# A minibinder against an Actinomadura DUF5666 domain-containing protein

The starting design is a 92-residue minibinder that lays two helices and an edge strand against the β-sheet of a DUF5666 domain-containing protein from Actinomadura. All structures and outcomes here are computed, not measured.

Target sequence: MKRKDGFHLATWQRGKITAVSATGVTVRSDDGVSWTWTSDGKTRVRKNGEKSSLKGLASGDQVLVAGERSGGTRTARLIRVPKHR

Starting design: SELDDEIAMIKNAHDLMIAVLVVPAEARSERDLPRRLEEFRRRLAARGHHLTITQDPGDPTRFHFVLRSPSGRRSELRMELLPGGEARVRSQ

Computed backbone of the complex, before any changes:
Amino acid sequence: MKRKDGFHLATWQRGKITAVSATGVTVRSDDGVSWTWTSDGKTRVRKNGEKSSLKGLASGDQVLVAGERSGGTRTARLIRVPKHR
Amino acid sequence: SELDDEIAMIKNAHDLMIAVLVVPAEARSERDLPRRLEEFRRRLAARGHHLTITQDPGDPTRFHFVLRSPSGRRSELRMELLPGGEARVRSQ
């Protein structure tokens, strides 16, 4: 969605993956909010410092997702599982 | 480091936007944001990127980022932080 002034919405979420599908991920943050993120061929997926894909993600993974929102649709541009601590 | 991975991917203003979003996403509080922004600027400088961050003196939620890449390319991002893990952004 583009606004008249050329601004659009960016959004992010930190949390745990609760579902992975062929088209995206559902993430639940610590405050209990669950968002489903749509992924496409331009979405960057990184896991443990390496390039990955949706297939490399699993329920239970702690992730950071950043992307763009238009209405009720959140499109992931980056999905990152940080390195172990 | 993980931030270095995102910095390495910056080729245009959209890439800058994605990399910048990591900063508030990793921040634990608003008090943590200035330190993380300075760290982001410093890591960019280590790779030859020159980032200017300007905060609106009348509105602390509004930021202007101007990046000059090692190639000389200029990228620009305007960002207004919103409640709830969101921001209004314009990149070019």
């Amino acid at each position: 969605m583009k606004r008249k002034d050329g601004f659009h919405l960016a959004t992010w979420q930190r949390g745990k993956i609760t579902a992975v599908s062929a088209t995206g991920v559902t993430v639940r943050s610590d405050d209990g909010v669950s968002w489903t993120w749509t992924s496409d061929g331009k979405t960057r997926v990184r896991k443990n410092g390496e390039k990955s894909s949706l297939k490399g993600l699993a329920s239970g993974d702690q992730v950071l997702v950043a992307g763009e929102r238009s209405g009720g649709t959140r499109t992931a541009r980056l999905i990152r599982v940080p390195k172990h601590r | 480091s993980e931030l270095d991975d995102e910095i390495a991917m910056i080729k245009n203003a959209h890439d800058l936007m994605i990399a910048v979003l990591v900063v508030p996403a990793e921040a634990r509080s608003e008090r943590d944001l200035p330190r993380r922004l300075e760290e982001f600027r410093r890591r960019l400088a280590a790779r030859g990127h020159h980032l200017t961050i300007t905060q609106d003196p009348g509105d602390p939620t509004r930021f202007h980022f101007v990046l000059r890449s090692p190639s000389g390319r200029r990228s620009e991002l305007r960002m207004e932080l919103l409640p709830g893990g969101e921001a209004r952004v314009r990149s070019q």

Helix 1 offers acids to target arginines: E2 to R80, D5 to R46 and E6 to R44. Helix 2 covers a hydrophobic patch, with I18 on target L78, L21 on target A10, W12 and A66, and A25 on target W12 and L64. Binder G85, A87 and V89, running into strand 4, pair backbone to backbone with target W12, A10 and H8. Each trial makes substitutions in the baseline, the best binder so far.

## Trial 1: E2Y/E86F

E2Y/E86F, compared with the baseline, is predicted to reduce affinity. Y2 still lies against target R80 and P82, and F86 covers target L9, T11 and R69, but the salt bridges to R80 and R69 disappear. Aromatic contact seems a poor exchange for those charges.

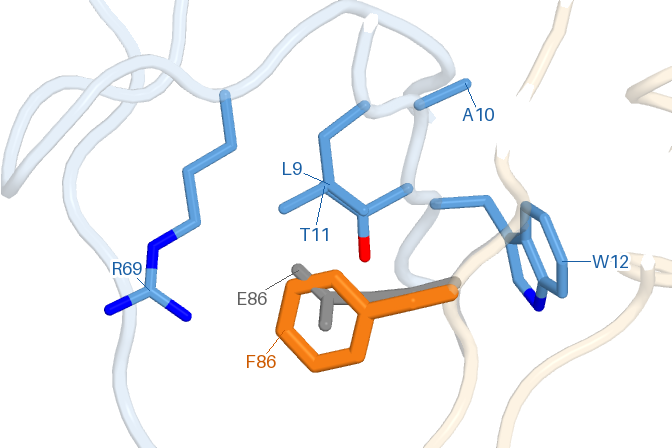
E86F beside target L9, T11 and R69, with the old side chain gray, the new one orange and target residues blue. The close-ups each come from a single predicted structure, whose polar contacts are dashed; some don't hold up in repeat predictions, and the text doesn't count them.

## Trial 2: E6V/L21G/A25G/R90N

Binding is modelled for E6V/L21G/A25G/R90N, which hurts it badly. V6 gives up the salt bridge to target R44, the glycines withdraw from the patch around target W12, and the binder moves. N90 still meets target G6 and F7, so the stripped helices are the likelier cause.

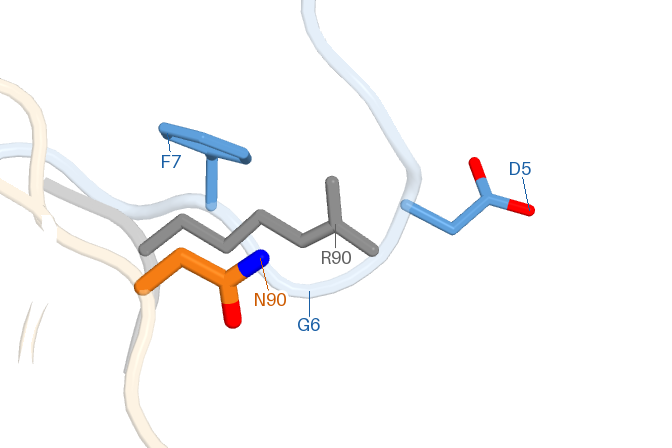
R90N near target D5, G6 and F7.

## Trial 3: D5S/E6A/A87L/R88L

Versus the baseline, D5S/E6A/A87L/R88L is predicted to bind far worse. The binder cannot be placed reliably, leaving no new contacts to read. Removing the acids that held target R46 and R44 may contribute, as may crowding target W12 with L87.

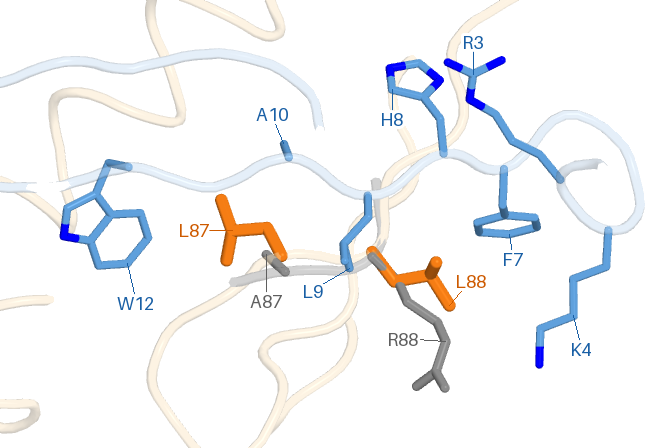
A87L/R88L with target F7, H8, L9, A10 and W12.

## Trial 4: H14N/L81V/R88L/V89Q

For H14N/L81V/R88L/V89Q, the prediction is a setback. N14 loses the hydrogen bond to target E68, and Q89 leaves target H8 for the fringe of R14 and S29. Binder V81 and L88 meet target W12 in a rearranged complex, apparently too little to repay the lost strand pairing.

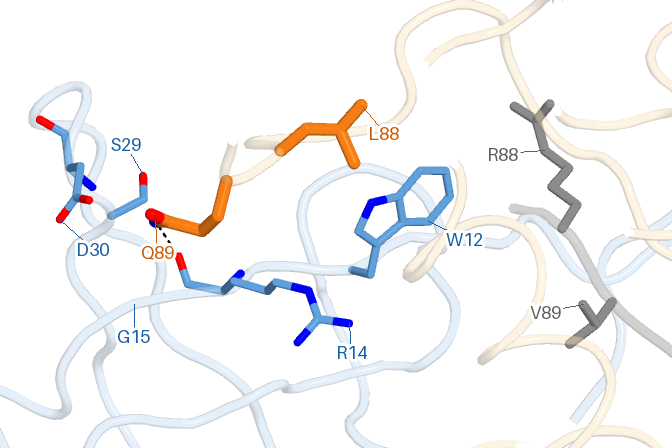
V89Q/R88L near target W12, R14 and S29, with the old binder laid onto the new pose.

## Trial 5: H14L/E86K/R88Q/V89G

Here H14L/E86K/R88Q/V89G lowers predicted binding. Strand 4 slips by two residues: G89 pairs with target A10, and A87 with target W12. K86 finds target D31 in place of R69, while binder D5 lets go of target R46. The new register seems to suit the rest of the interface less well.

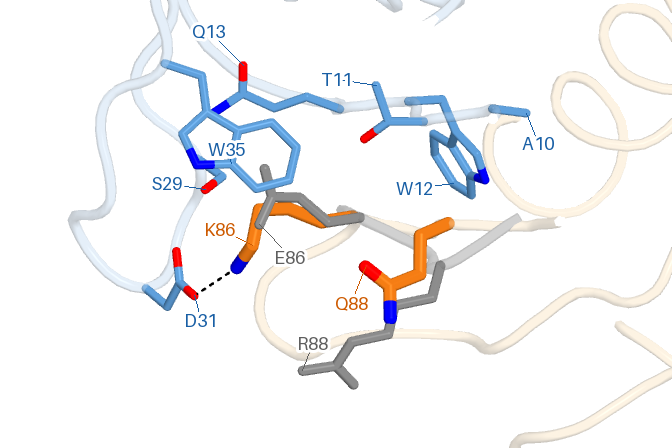
E86K/R88Q near target T11, Q13, D31 and W35, with the old binder superposed on the new pose.

## Trial 6: V22M/E26F/A87V/R90S

V22M/E26F/A87V/R90S is predicted to reduce affinity sharply relative to the baseline. M22 gains contact with target L64 and L78, but F26 forfeits the salt bridge to target R80 and the backbone bond to target R14. V87 stays paired yet leaves target W12. Those losses plausibly outweigh the gain.

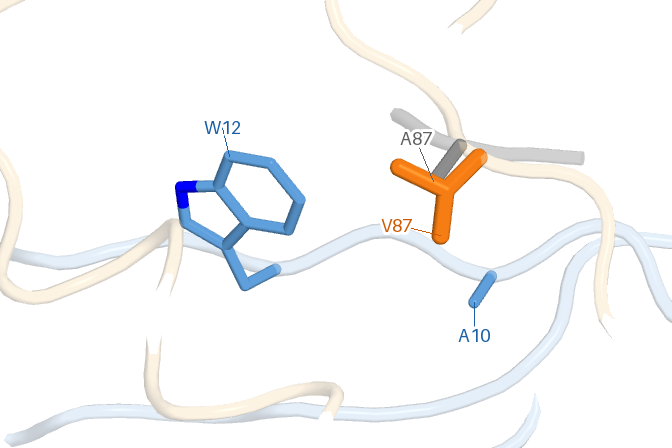
A87V beside target A10 and W12.

## Trial 7: D5G/P24F

Binding is computed for D5G/P24F, which helps it. G5 surrenders the salt bridge to target R46, evidently an affordable loss. F24 replaces proline against target W12, and binder M79 joins it there, though A25 leaves target L64. Better burial of the tryptophan is my reading, but neither substitution is isolated. Both enter the baseline.

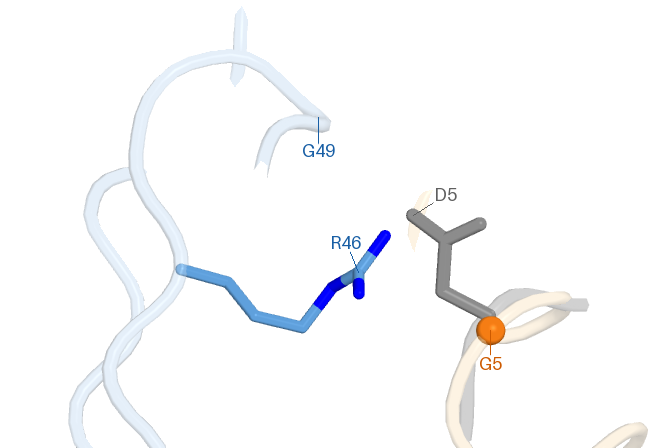
D5G near target R46 and G49.

## Trial 8: F24Y/A25K/R90L/S91A

Versus the new baseline, F24Y/A25K/R90L/S91A is expected to bind much worse. Y24 and L90 keep their predecessors' partners, and K25 adds target L64 and R14. However, binder L21 leaves target A66, and E26 loses its backbone bond to target R14. The long lysine may prop helix 2 off this already basic surface.

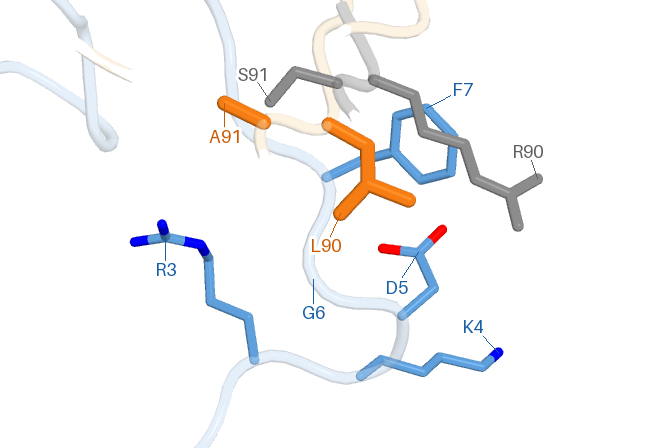
R90L/S91A alongside target R3 through F7.

## Trial 9: G85I/A87L/R90V/S91D

G85I/A87L/R90V/S91D amounts to a predicted setback. I85 and L87 lose their backbone pairing with target W12 and A10, V90 leaves target G6 and F7, and the binder resettles. A β-branched residue may fit the loop poorly, with the bulk at 87 adding strain.

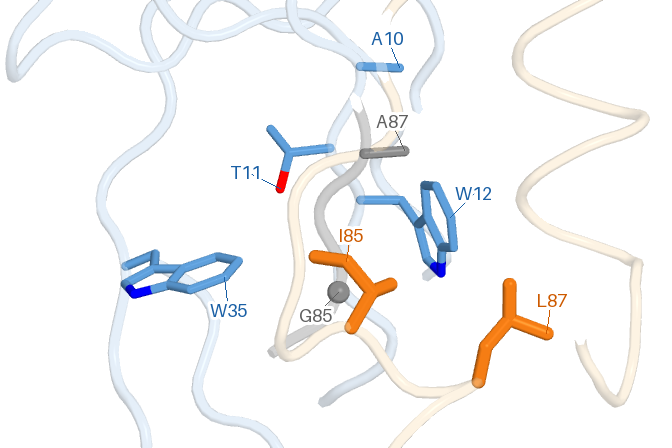
G85I/A87L with target A10, T11, W12 and W35.

## Trial 10: E2D/I18T

Here E2D/I18T lowers modelled binding. D2 holds target R80 but no longer reaches target P82 or K83. T18 only grazes target R77 and L78, where isoleucine sat firmly, and a smaller, polar side chain probably covers that leucine poorly.

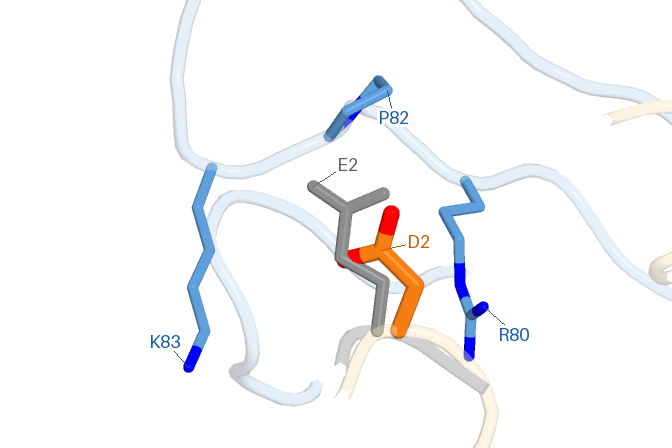
E2D near target R80, P82 and K83.

## Trial 11: E2D/V22L/F63W/G85P

E2D/V22L/F63W/G85P, compared with the baseline, is predicted to enhance affinity. L22 settles onto target L64, A66 and L78, which valine scarcely reached. P85 keeps glycine's backbone bonds and adds ring contact with target W12 and W35. D2 now reaches target P82 and K83, while W63 stays off the interface.

The added hydrophobic contact is the likeliest explanation, and the presence of E2D here casts suspicion on I18T in trial 10. All four substitutions carry forward.

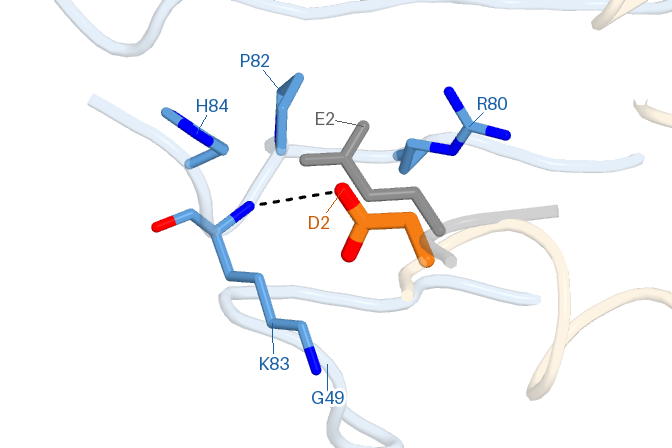
E2D with target G49, R80, P82, K83 and H84.

## Trial 12: D2Y/D15E/L22W/A87L

Binding is modelled for D2Y/D15E/L22W/A87L, which hurts it. Y2 swings from target R80, P82 and K83 to R46 and L78. E15 drops the bridge to target R44, and binder E6 switches there from target R80. W22 extends to R80 and may crowd it, whereas L87 keeps alanine's contacts.

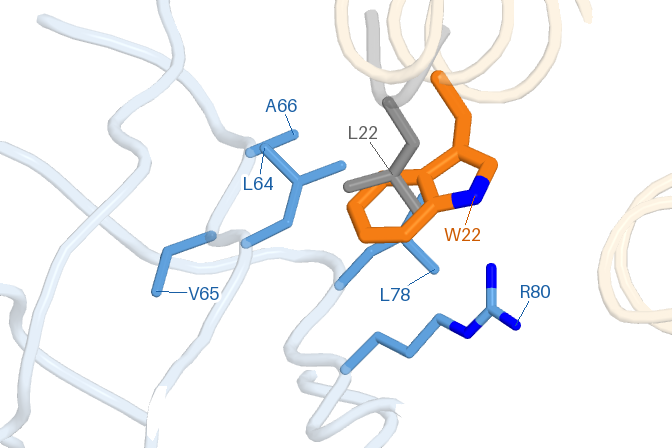
L22W among target L64, A66, L78 and R80.

## Trial 13: P85G/R88Y

Versus the baseline, P85G/R88Y is predicted to bind about equally well. G85 keeps the backbone bonds but loses proline's contact with target W12 and W35. Y88 trades a salt bridge with target D5 for contact with target L9. Binder L81 returns to target W12, and E86 to target T11 and R74, perhaps compensating. The baseline stays.

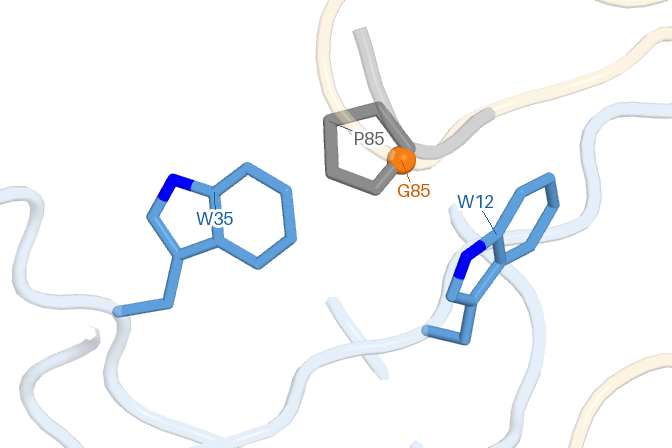
P85G beside target W12 and W35.

## Trial 14: F24Y/R88Y

For F24Y/R88Y, the prediction is a neutral change, and neither substitution is kept. Y24 rests on target W12 as phenylalanine did, suggesting that it was not the main trouble in trial 8. Y88 spreads over target R3, F7 and L9, seemingly offsetting the lost bridge to target D5.

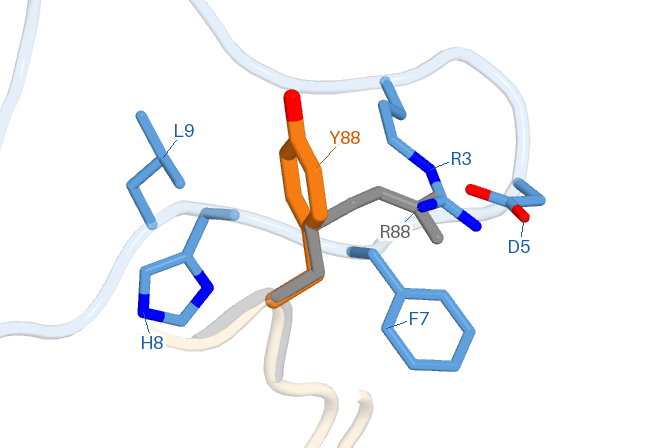
R88Y with target R3, D5, F7 and L9.

## Trial 15: D15V/F24W/A27F/R90H

Here D15V/F24W/A27F/R90H lowers computed binding. V15 cannot bridge to target R44, and H90 loses arginine's hydrogen bond to the backbone of target D5. W24 and F27 merely retain the contacts with target W12 and R14, so their bulk appears to buy nothing against the polar losses.

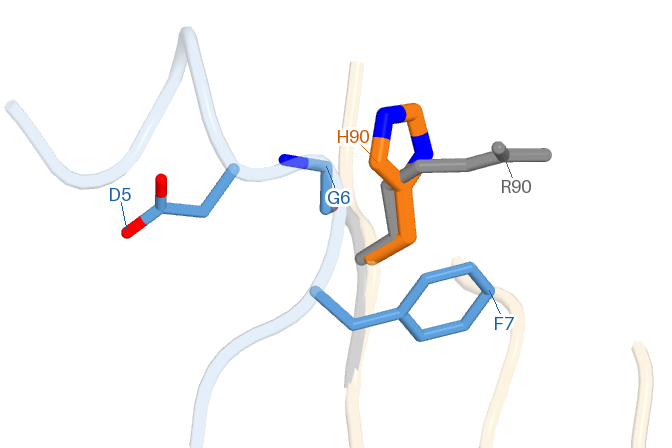
R90H near target D5, G6 and F7.

## Trial 16: L21V/E26D

L21V/E26D is predicted to reduce affinity relative to the baseline. V21 keeps target W12 but falls short of A10 and A66. D26 bridges target R14 as well as R80, yet leaves target L64. Binder I18 and F24 also lose hydrophobic contacts, suggesting that the shorter side chains loosen helix 2.

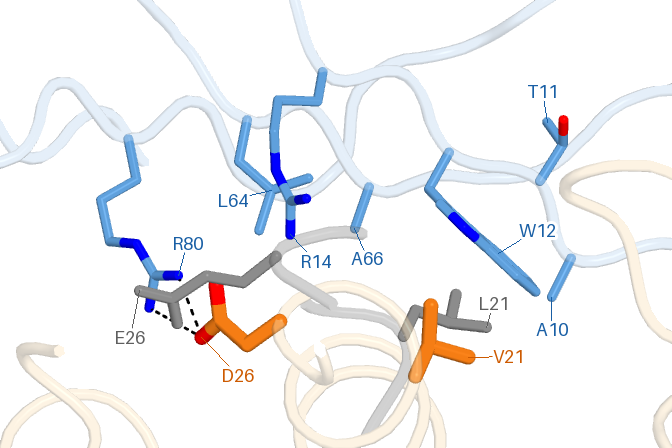
L21V/E26D with target A10, W12, R14, L64, A66 and R80.

## Trial 17: S1T/L21N/R28K/L82M

Binding is computed for S1T/L21N/R28K/L82M, which hurts it severely. N21 only skims target A10, W12 and A66, and K28 loses arginine's contact with target R14. Binder positions 1 and 82 are peripheral before and after. I suspect the polar amide in leucine's hydrophobic site, consistent with the glycine and valine trials there.

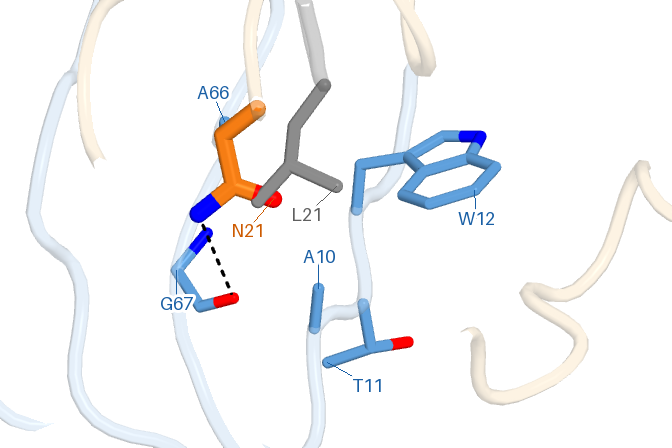
L21N among target A10, T11, W12, A66 and G67.

## Trial 18: S1L/L22M

Versus the baseline, S1L/L22M is expected to bind about as well, and is not adopted. L1 remains marginal, like serine. M22 keeps leucine's contacts with target L64, A66 and L78 and adds V65, so either side chain seems to fill this site.

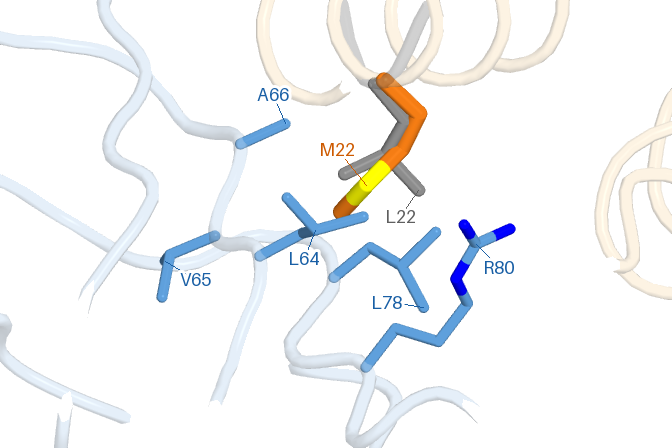
L22M among target L64, V65, A66 and L78.

## The final design: E2D/D5G/V22L/P24F/F63W/G85P

The best design comes from trial 11 and includes the substitutions of trial 7. It is predicted to bind far better than the start, with a confidently modelled interface.

Final design: SDLDGEIAMIKNAHDLMIAVLLVFAEARSERDLPRRLEEFRRRLAARGHHLTITQDPGDPTRWHFVLRSPSGRRSELRMELLPGPEARVRSQ

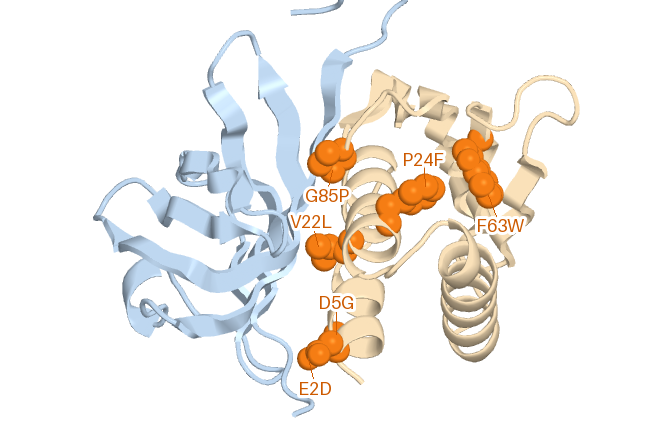
The final complex, with the target pale blue, the binder pale orange and side chains that differ from the start as orange spheres.

## What this target wants from a binder

The predictions favor a hydrophobic helix flanked by acids and a paired strand, though every trial combines substitutions, so individual preferences are inferred. On helix 2, they favor isoleucine at 18, leucine at 21 over target A10, W12 and A66, leucine or methionine at 22 over target L64 and L78, phenylalanine or tyrosine at 24 against target W12, and alanine at 25.

Around that core, they favor acids at binder 6, 15, 26 and 86, facing target R44, R80 and R69, and one at 2 near target R80 and K83; the acid at binder 5 seems dispensable. Strand 4 fares best in register with target H8, A10 and W12, with glycine or proline at 85, alanine at 87, arginine or tyrosine at 88, valine at 89 and arginine at 90.

The predictions disfavor designs that shrink binder 18 or 21 or make them polar, trade the bridging acids for hydrophobic residues, enlarge 25 or 87, or disturb the strand pairing.